# Side-Chain Preferences of a Nanobody Against a Sigma Factor Region 4 Protein

The target is an RNA polymerase sigma factor 70 region 4 type 2 domain-containing protein from *Micromonospora globispora*.

Target sequence: MTYEEALDLLPVRYAQALHLRRLGCDEQAIAAELAVEPAAVGPMLQLAEAKLARLLAEPAEVAPSEGRGLQSPPEV

Starting nanobody, numbered sequentially along the chain: QVQLQESGGGLVQAGGSLRLSCAASGRTFSISGMGWFRQAPGKEREFVATIILSDGRTYYTDSVKGRFTISRDNAKNTVYLQMNSLKPDDTAVYYCAATLAFGRGAISEERVLYWGQGTQVTVSS

Structure prediction before any mutation:
């Protein structure tokens, strides 16, 4: 799935934090916008990135065969 | 914070047209999309149309495709909903929504960060 599709699947507060960070907001500005403590922003962003990474990896199917012989990625 | 000011609603005969406007002000950098929802009497509020502010991509609910067009005036932070070929079933309160949506089609209400007050559209037969 695309990055944009993955952002749309995140809980909205996590997506909001990531959006503000991409715009260049520092943690204090993000905290003000989200109405959270500044100290919570770092952990929130780390968790948001972890959730995003899982979505982008998309483990929706059984692992492909182990690569018989000459490899062949399933596709590009 | 973002404030949304809607205008353009009213009474129109079936087959007619209306154009809704929604002006956004305040901290508009914090939103990524704008769109319209509607609520007919006795029904749940439903998604109508959205536009992604970064690139102008649009999405419409099936019942309005080909009849409604969402557009944006970047200079004014304003979006429009041009509604053509109106039917009595389009009668509803229309709400402007400022959203956090990036690439999905229809937008769930969980993604709406700010709502307008709503404007009534009434389509008579």
């Amino acid at each position: 799935m695309t990055y944009e599709e993955a952002l749309d699947l995140l809980p909205v507060r996590y997506a909001q934090a990531l959006h503000l960070r991409r715009l260049g907001c520092d943690e204090q500005a993000i905290a003000a916008e989200l109405a959270v403590e500044p100290a919570a922003v770092g952990p929130m962003l780390q968790l948001a990135e972890a959730k995003l990474a899982r979505l982008l990896a998309e483990p929706a199917e059984v692992a492909p065969s182990e690569g018989r012989g000459l490899q062949s990625p399933p596709e590009v | 914070q973002v404030q949304l000011q809607e205008s353009g609603g009213g009474l129109v005969q079936a087959g007619g047209s209306l154009r809704l406007s929604c002006a956004a002000s305040g901290r508009t950098f914090s939103i990524s999309g704008m769109g319209w929802f509607r609520q007919a009497p006795g029904k749940e509020r439903e998604f109508v149309a959205t536009i992604i502010l970064s690139d102008g991509r649009t999405y419409y609910t099936d019942s309005v495709k080909g009849r409604f067009t969402i557009s944006r005036d970047n200079a004014k932070n304003t979006v429009y909903l041009q509604m053509n070929s109106l039917k009595p079933d389009d009668t509803a309160v229309y709400y402007c929504a400022a959203t956090l949506a990036f690439g999905r089609g229809a937008i769930s209400e969980e993604r709406v960060l700010y709502w307008g007050q709503g404007t009534q559209v009434t389509v008579s037969s």

All structures here are computed, so every effect on binding is a prediction rather than a measurement.

## CDR3 and the target surface from E4 to H19

Once R27Q/F102T is introduced, the starting design, which serves as the template, is predicted to become a weaker binder. In CDR1, R27 forms a salt bridge with target E33, which the neutral glutamine only grazes. In CDR3, F102 rests against target E4, L7 and H19 and hydrogen-bonds to D8 through its backbone, whereas the small threonine only leans on D8. Either loss could be responsible.

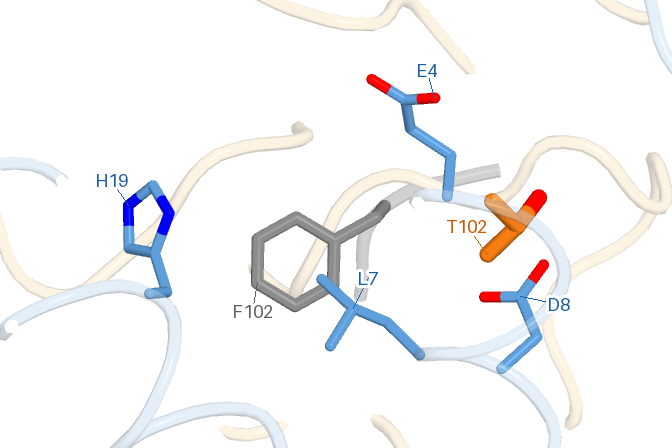
F102T near target E4, L7, D8 and H19, with the old side chain gray, the new one orange and target residues blue. Throughout, dashed lines are the polar contacts of just the one model drawn; some don't hold up in repeat predictions, and the text doesn't count them.

In a word, the prediction for L113Y is worse. The template's L113, in CDR3, lies against target Q16. The variant cannot be placed reliably on the target, so a poor fit of the larger ring is only a conjecture.

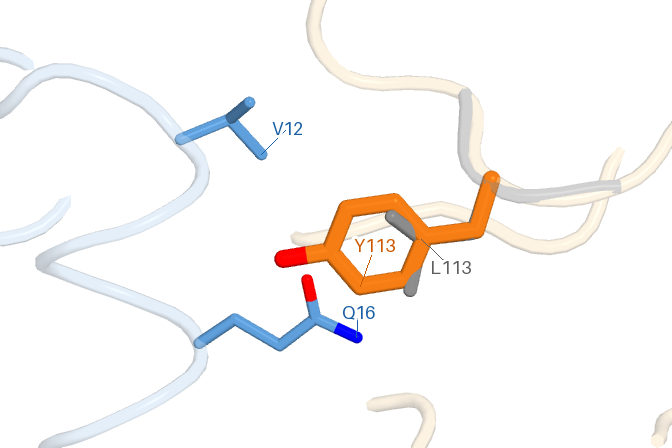
L113Y, laid onto the earlier pose, near target V12 and Q16.

Versus the template, the G103K/L113N variant is predicted to be much the weaker binder. The mutations alter both G103, whose backbone hydrogen-bonds to target D8, and the leucine beside target Q16. No dependable complex emerges, and their effects cannot be separated.

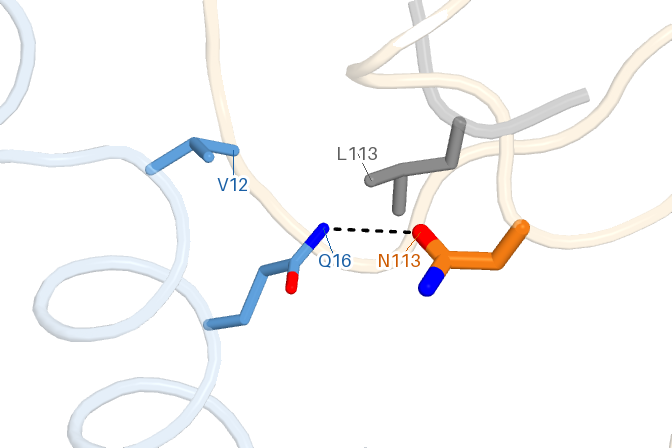
L113N near target V12 and Q16.

With L113S in place, modelled binding weakens, and the pose is again uncertain. Serine is short and polar, so it may lack the hydrocarbon surface that leucine offers target Q16.

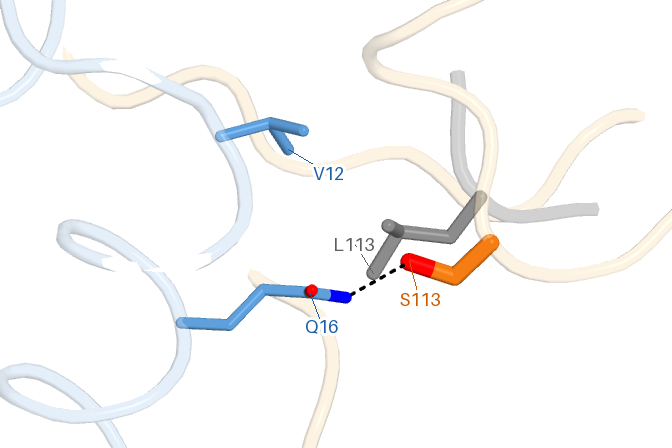
L113S near target V12 and Q16.

G103Q is best summed up as neutral in predicted binding. Glutamine keeps the backbone hydrogen bond to target D8 and adds contact with E5, while binder R57, in CDR2, loses its salt bridge to target E4. Glycine is apparently not essential here, but the template retains it.

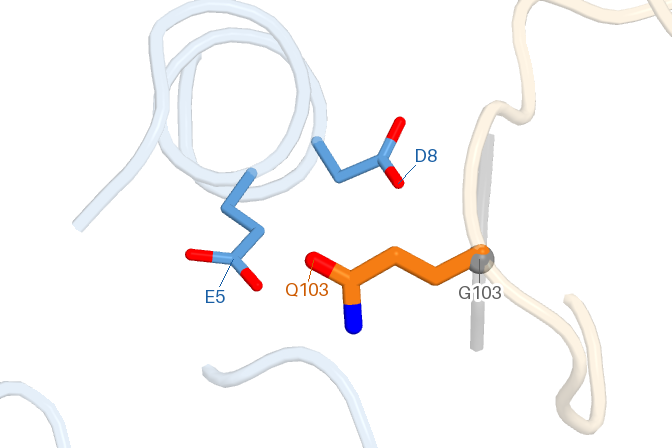
G103Q near target E5 and D8, with the old binder laid onto the new pose.

Against the template, the F102K variant is probably the weaker binder. Lysine might seem suited to the acidic target residues E4 and D8, yet no convincing pose results. A flexible, charged chain may be a poor substitute for a ring lying against target L7 and H19.

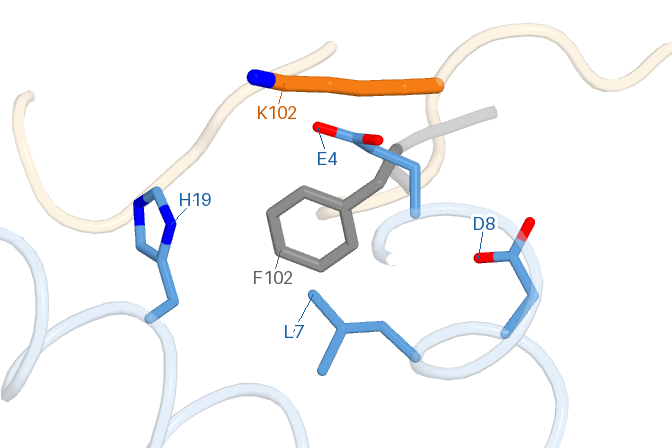
F102K near target E4, L7, D8 and H19.

Once F102L is introduced, the binder is likewise predicted to weaken, and its placement is unresolved. Leucine is nonpolar but lacks phenylalanine's broad, flat face, which suggests that hydrophobicity alone is insufficient.

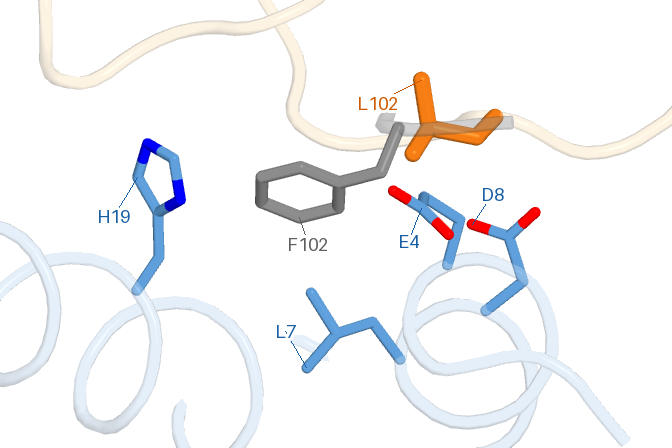
F102L near target E4, L7, D8 and H19.

## CDR1, CDR2 and the CDR3 aromatic ring

The one-word prediction for S30H/I52L is better, and this variant becomes the template. In CDR1, S30 hydrogen-bonds to target E33, whereas the larger histidine lightly brushes Q16, H19, L20, L23 and E33. Position 52, in CDR2, makes no lasting target contact with either side chain. Binder D55 no longer sits near target E4, perhaps easing repulsion, although binder L113 loses its contact with Q16. Neither mutation can be credited alone.

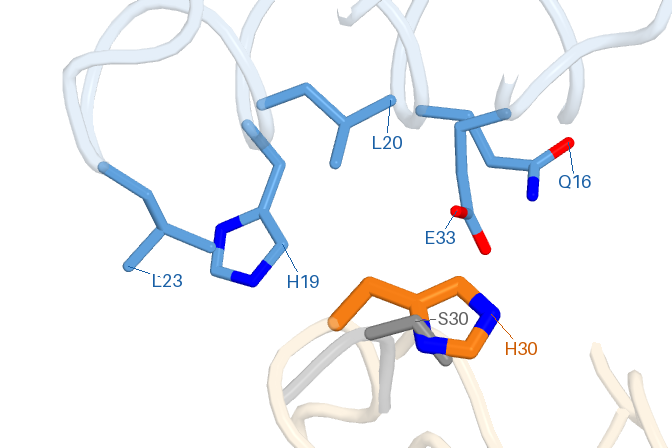
S30H near target Q16, H19, L20, L23 and E33, with the old binder laid onto the new pose.

Versus this new template, F102L is predicted to give a far weaker binder. Again no trustworthy pose replaces the ring's contacts with target E4, L7 and H19. The preference for phenylalanine thus persists in a second background.

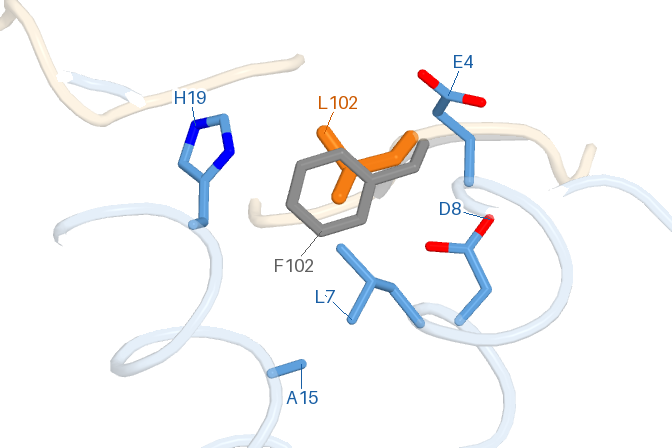
F102L near target E4, L7, D8, A15 and H19.

When F29N is introduced, the binder becomes tighter in the model, and the mutation is carried forward. In the template, F29 of CDR1 lies against target L20 and E33; asparagine instead makes a backbone hydrogen bond to H19. Binder H30 now settles on target L20, L113 regains Q16, and Y114 hydrogen-bonds to E33. Removing the bulky ring plausibly lets these residues seat more closely.

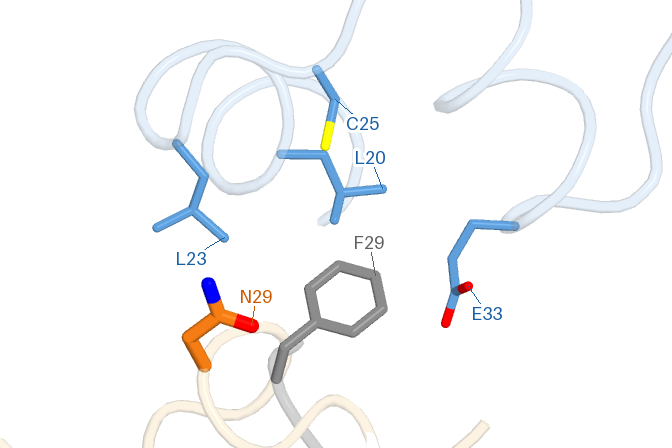
F29N near target L20, L23, C25 and E33.

## CDR3 along the target's helical face

For G105A, the prediction in a word is better, and alanine joins the template. Glycine at this CDR3 position has no stable target contact, whereas the added methyl group meets target D8 and may also steady the loop. Binder F102 gains contact with D8 while losing H19, N29 reaches L23, and the backbone of Q1 hydrogen-bonds to E33. The gain comes despite the loss of binder R57's salt bridge to E4 and R111's hydrogen bond to the D8 backbone.

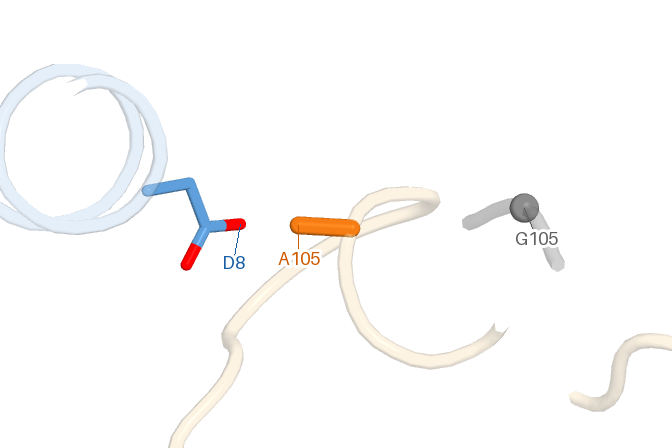
G105A near target D8, with the old binder laid onto the new pose.

Compared with the template, the L113I variant is probably an equally good binder. Isoleucine preserves the contact with target Q16, and leucine is kept. Given the tyrosine and serine results, the position appears to favor a medium-sized aliphatic side chain.

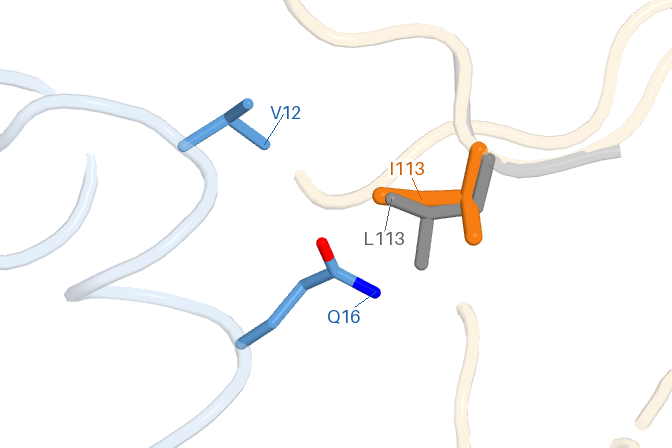
L113I near target V12 and Q16.

Once L100Y is introduced, predicted binding falls sharply. L100, in CDR3, nestles against target A15, Q16 and H19. Tyrosine keeps A15 and H19 and even hydrogen-bonds to the latter, but it loses Q16, and binder N29 parts from target L23. The new bond seemingly cannot compensate for a shape less suited to this helical surface.

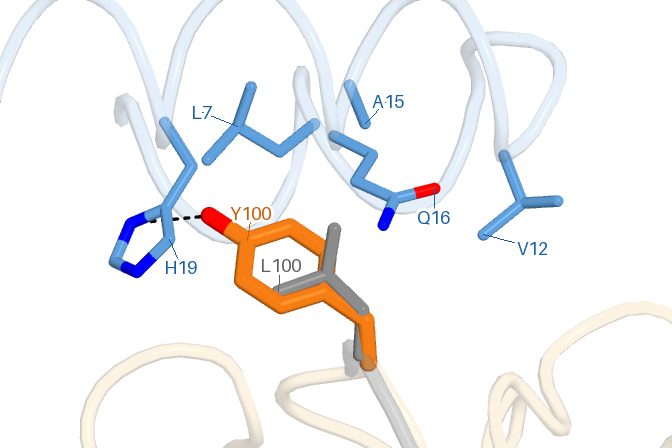
L100Y near target L7, V12, A15, Q16 and H19.

L100P/F102L can be summed up as far worse in predicted binding. Both replaced residues lie directly against the target, and the variant has no credible pose. Proline may distort CDR3, but F102L is already unfavorable alone in earlier templates, so the proline's share is unknown.

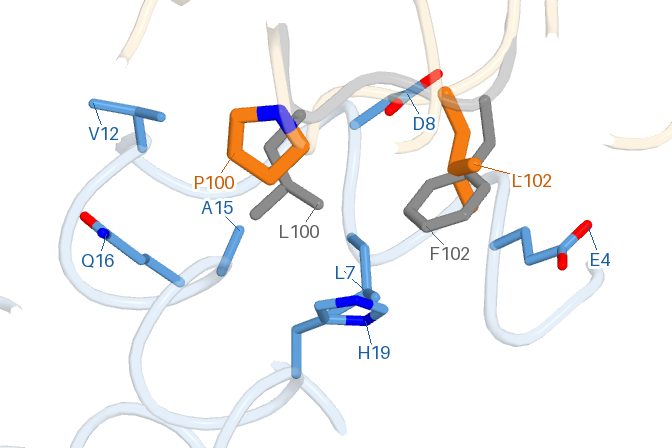
L100P/F102L, laid onto the earlier pose, near target E4, L7, D8, V12, A15, Q16 and H19.

Versus the template, the E110V variant is expected to bind about equally well, and it is not adopted. Glutamate and valine alike only skim target V12, suggesting that this CDR3 position is too peripheral for its charge to matter much.

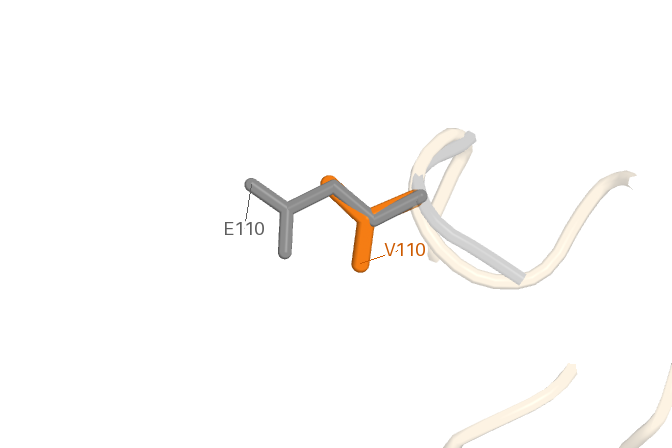
E110V, with no target residue close enough to be drawn.

## The loops around target D8 and E33

With the reversion H30S, the binder becomes neither tighter nor weaker in the model, and histidine stays. Serine trades histidine's contact with target L20 for glancing approaches to H19, L20, L23 and E33, while binder R27 forms a salt bridge with E33. Histidine is therefore dispensable in this background, though that does not establish I52L as the source of the earlier gain.

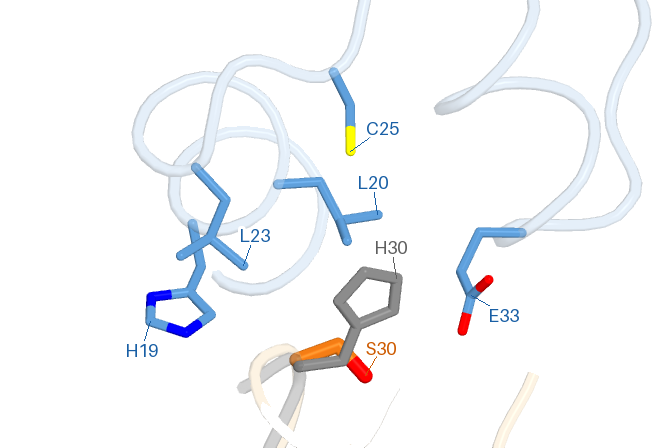
H30S near target H19, L20, L23, C25 and E33.

In brief, the prediction for F102R is much worse. Arginine keeps the contact with target E4 and the backbone bond to D8, but no longer lies against L7 or D8. Binder G103 loses its bond to D8, and N29 loses H19 and L23; a new salt bridge from binder R27 to E33 does not make up the difference. As with lysine, positive charge seems unable to replace the ring's fit.

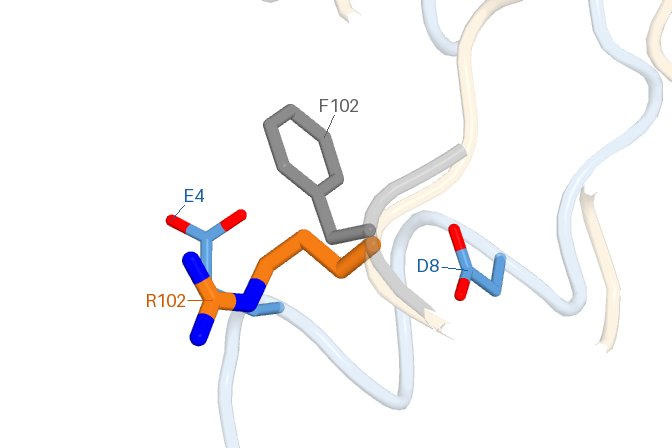
F102R near target E4 and D8, with the old binder laid onto the new pose.

Against the template, the A105L variant is probably the weaker binder. Both side chains touch target D8, so the contacts do not explain the decline. A methyl group may simply suit this acidic neighbor better than a large hydrophobic chain does.

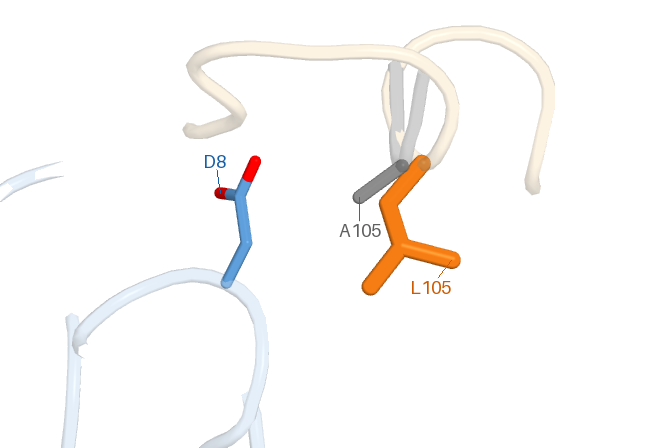
A105L near target D8.

Once Y114F is introduced, predicted binding is essentially unchanged, and tyrosine is retained. Without the hydroxyl, this CDR3 residue loses its hydrogen bond to target E33. Binder R27 forms a salt bridge and H30 a hydrogen bond with that glutamate instead, which may offset the loss.

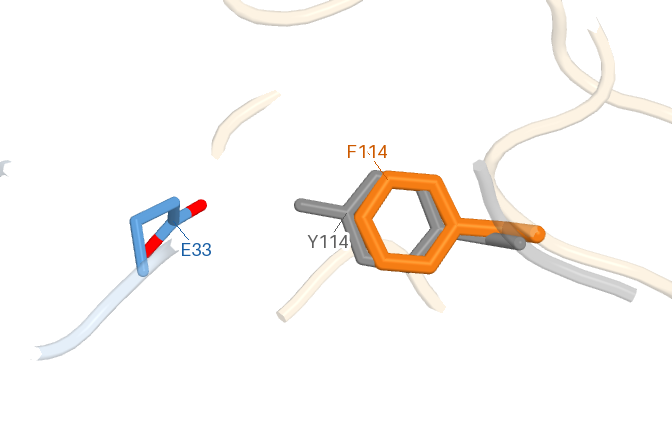
Y114F near target E33.

## What the target asks of a binder

The best design overall carries F29N/S30H/I52L/G105A. It is predicted to bind far better than the starting nanobody, with moderate confidence in its modelled interface.

Final sequence: QVQLQESGGGLVQAGGSLRLSCAASGRTNHISGMGWFRQAPGKEREFVATILLSDGRTYYTDSVKGRFTISRDNAKNTVYLQMNSLKPDDTAVYYCAATLAFGRAAISEERVLYWGQGTQVTVSS

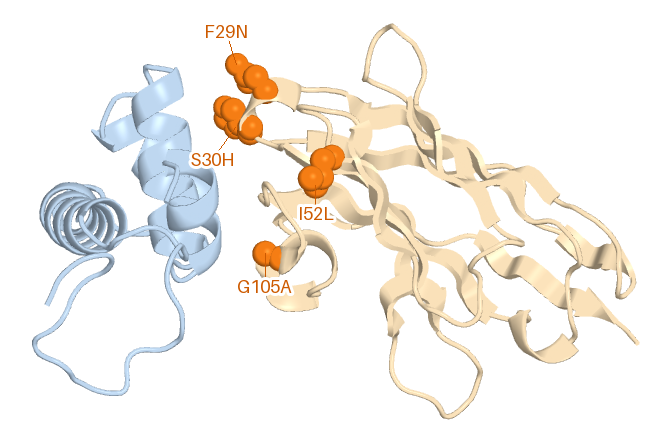
The final complex, with the target pale blue, the binder pale orange and side chains that differ from the start as orange spheres.

The predictions favor an interface carried mainly by CDR3: phenylalanine at binder position 102 against target E4, L7 and D8, leucine at 100 against A15, Q16 and H19, and leucine or isoleucine at 113 against Q16. Target D8 is a focal point, engaged by the backbones of binder F102 and G103, by a small alanine at 105, and by a salt bridge from R111. That arginine also touches target V12 and hydrogen-bonds to the backbone of L7 and L10, although its importance is untested by mutation.

In CDR1, the predictions favor asparagine over phenylalanine at 29, beside target H19 and L23. Binder positions 30, 103, 110 and 114 tolerate the single substitutions tried, and target E33 appears to accept several alternative partners.

The modelled results argue against leucine or a basic residue at 102, tyrosine at 100, tyrosine or serine at 113, and leucine at 105. On this acidic, largely helical surface, they favor a close fit of shape over added charge or an extra hydrogen bond.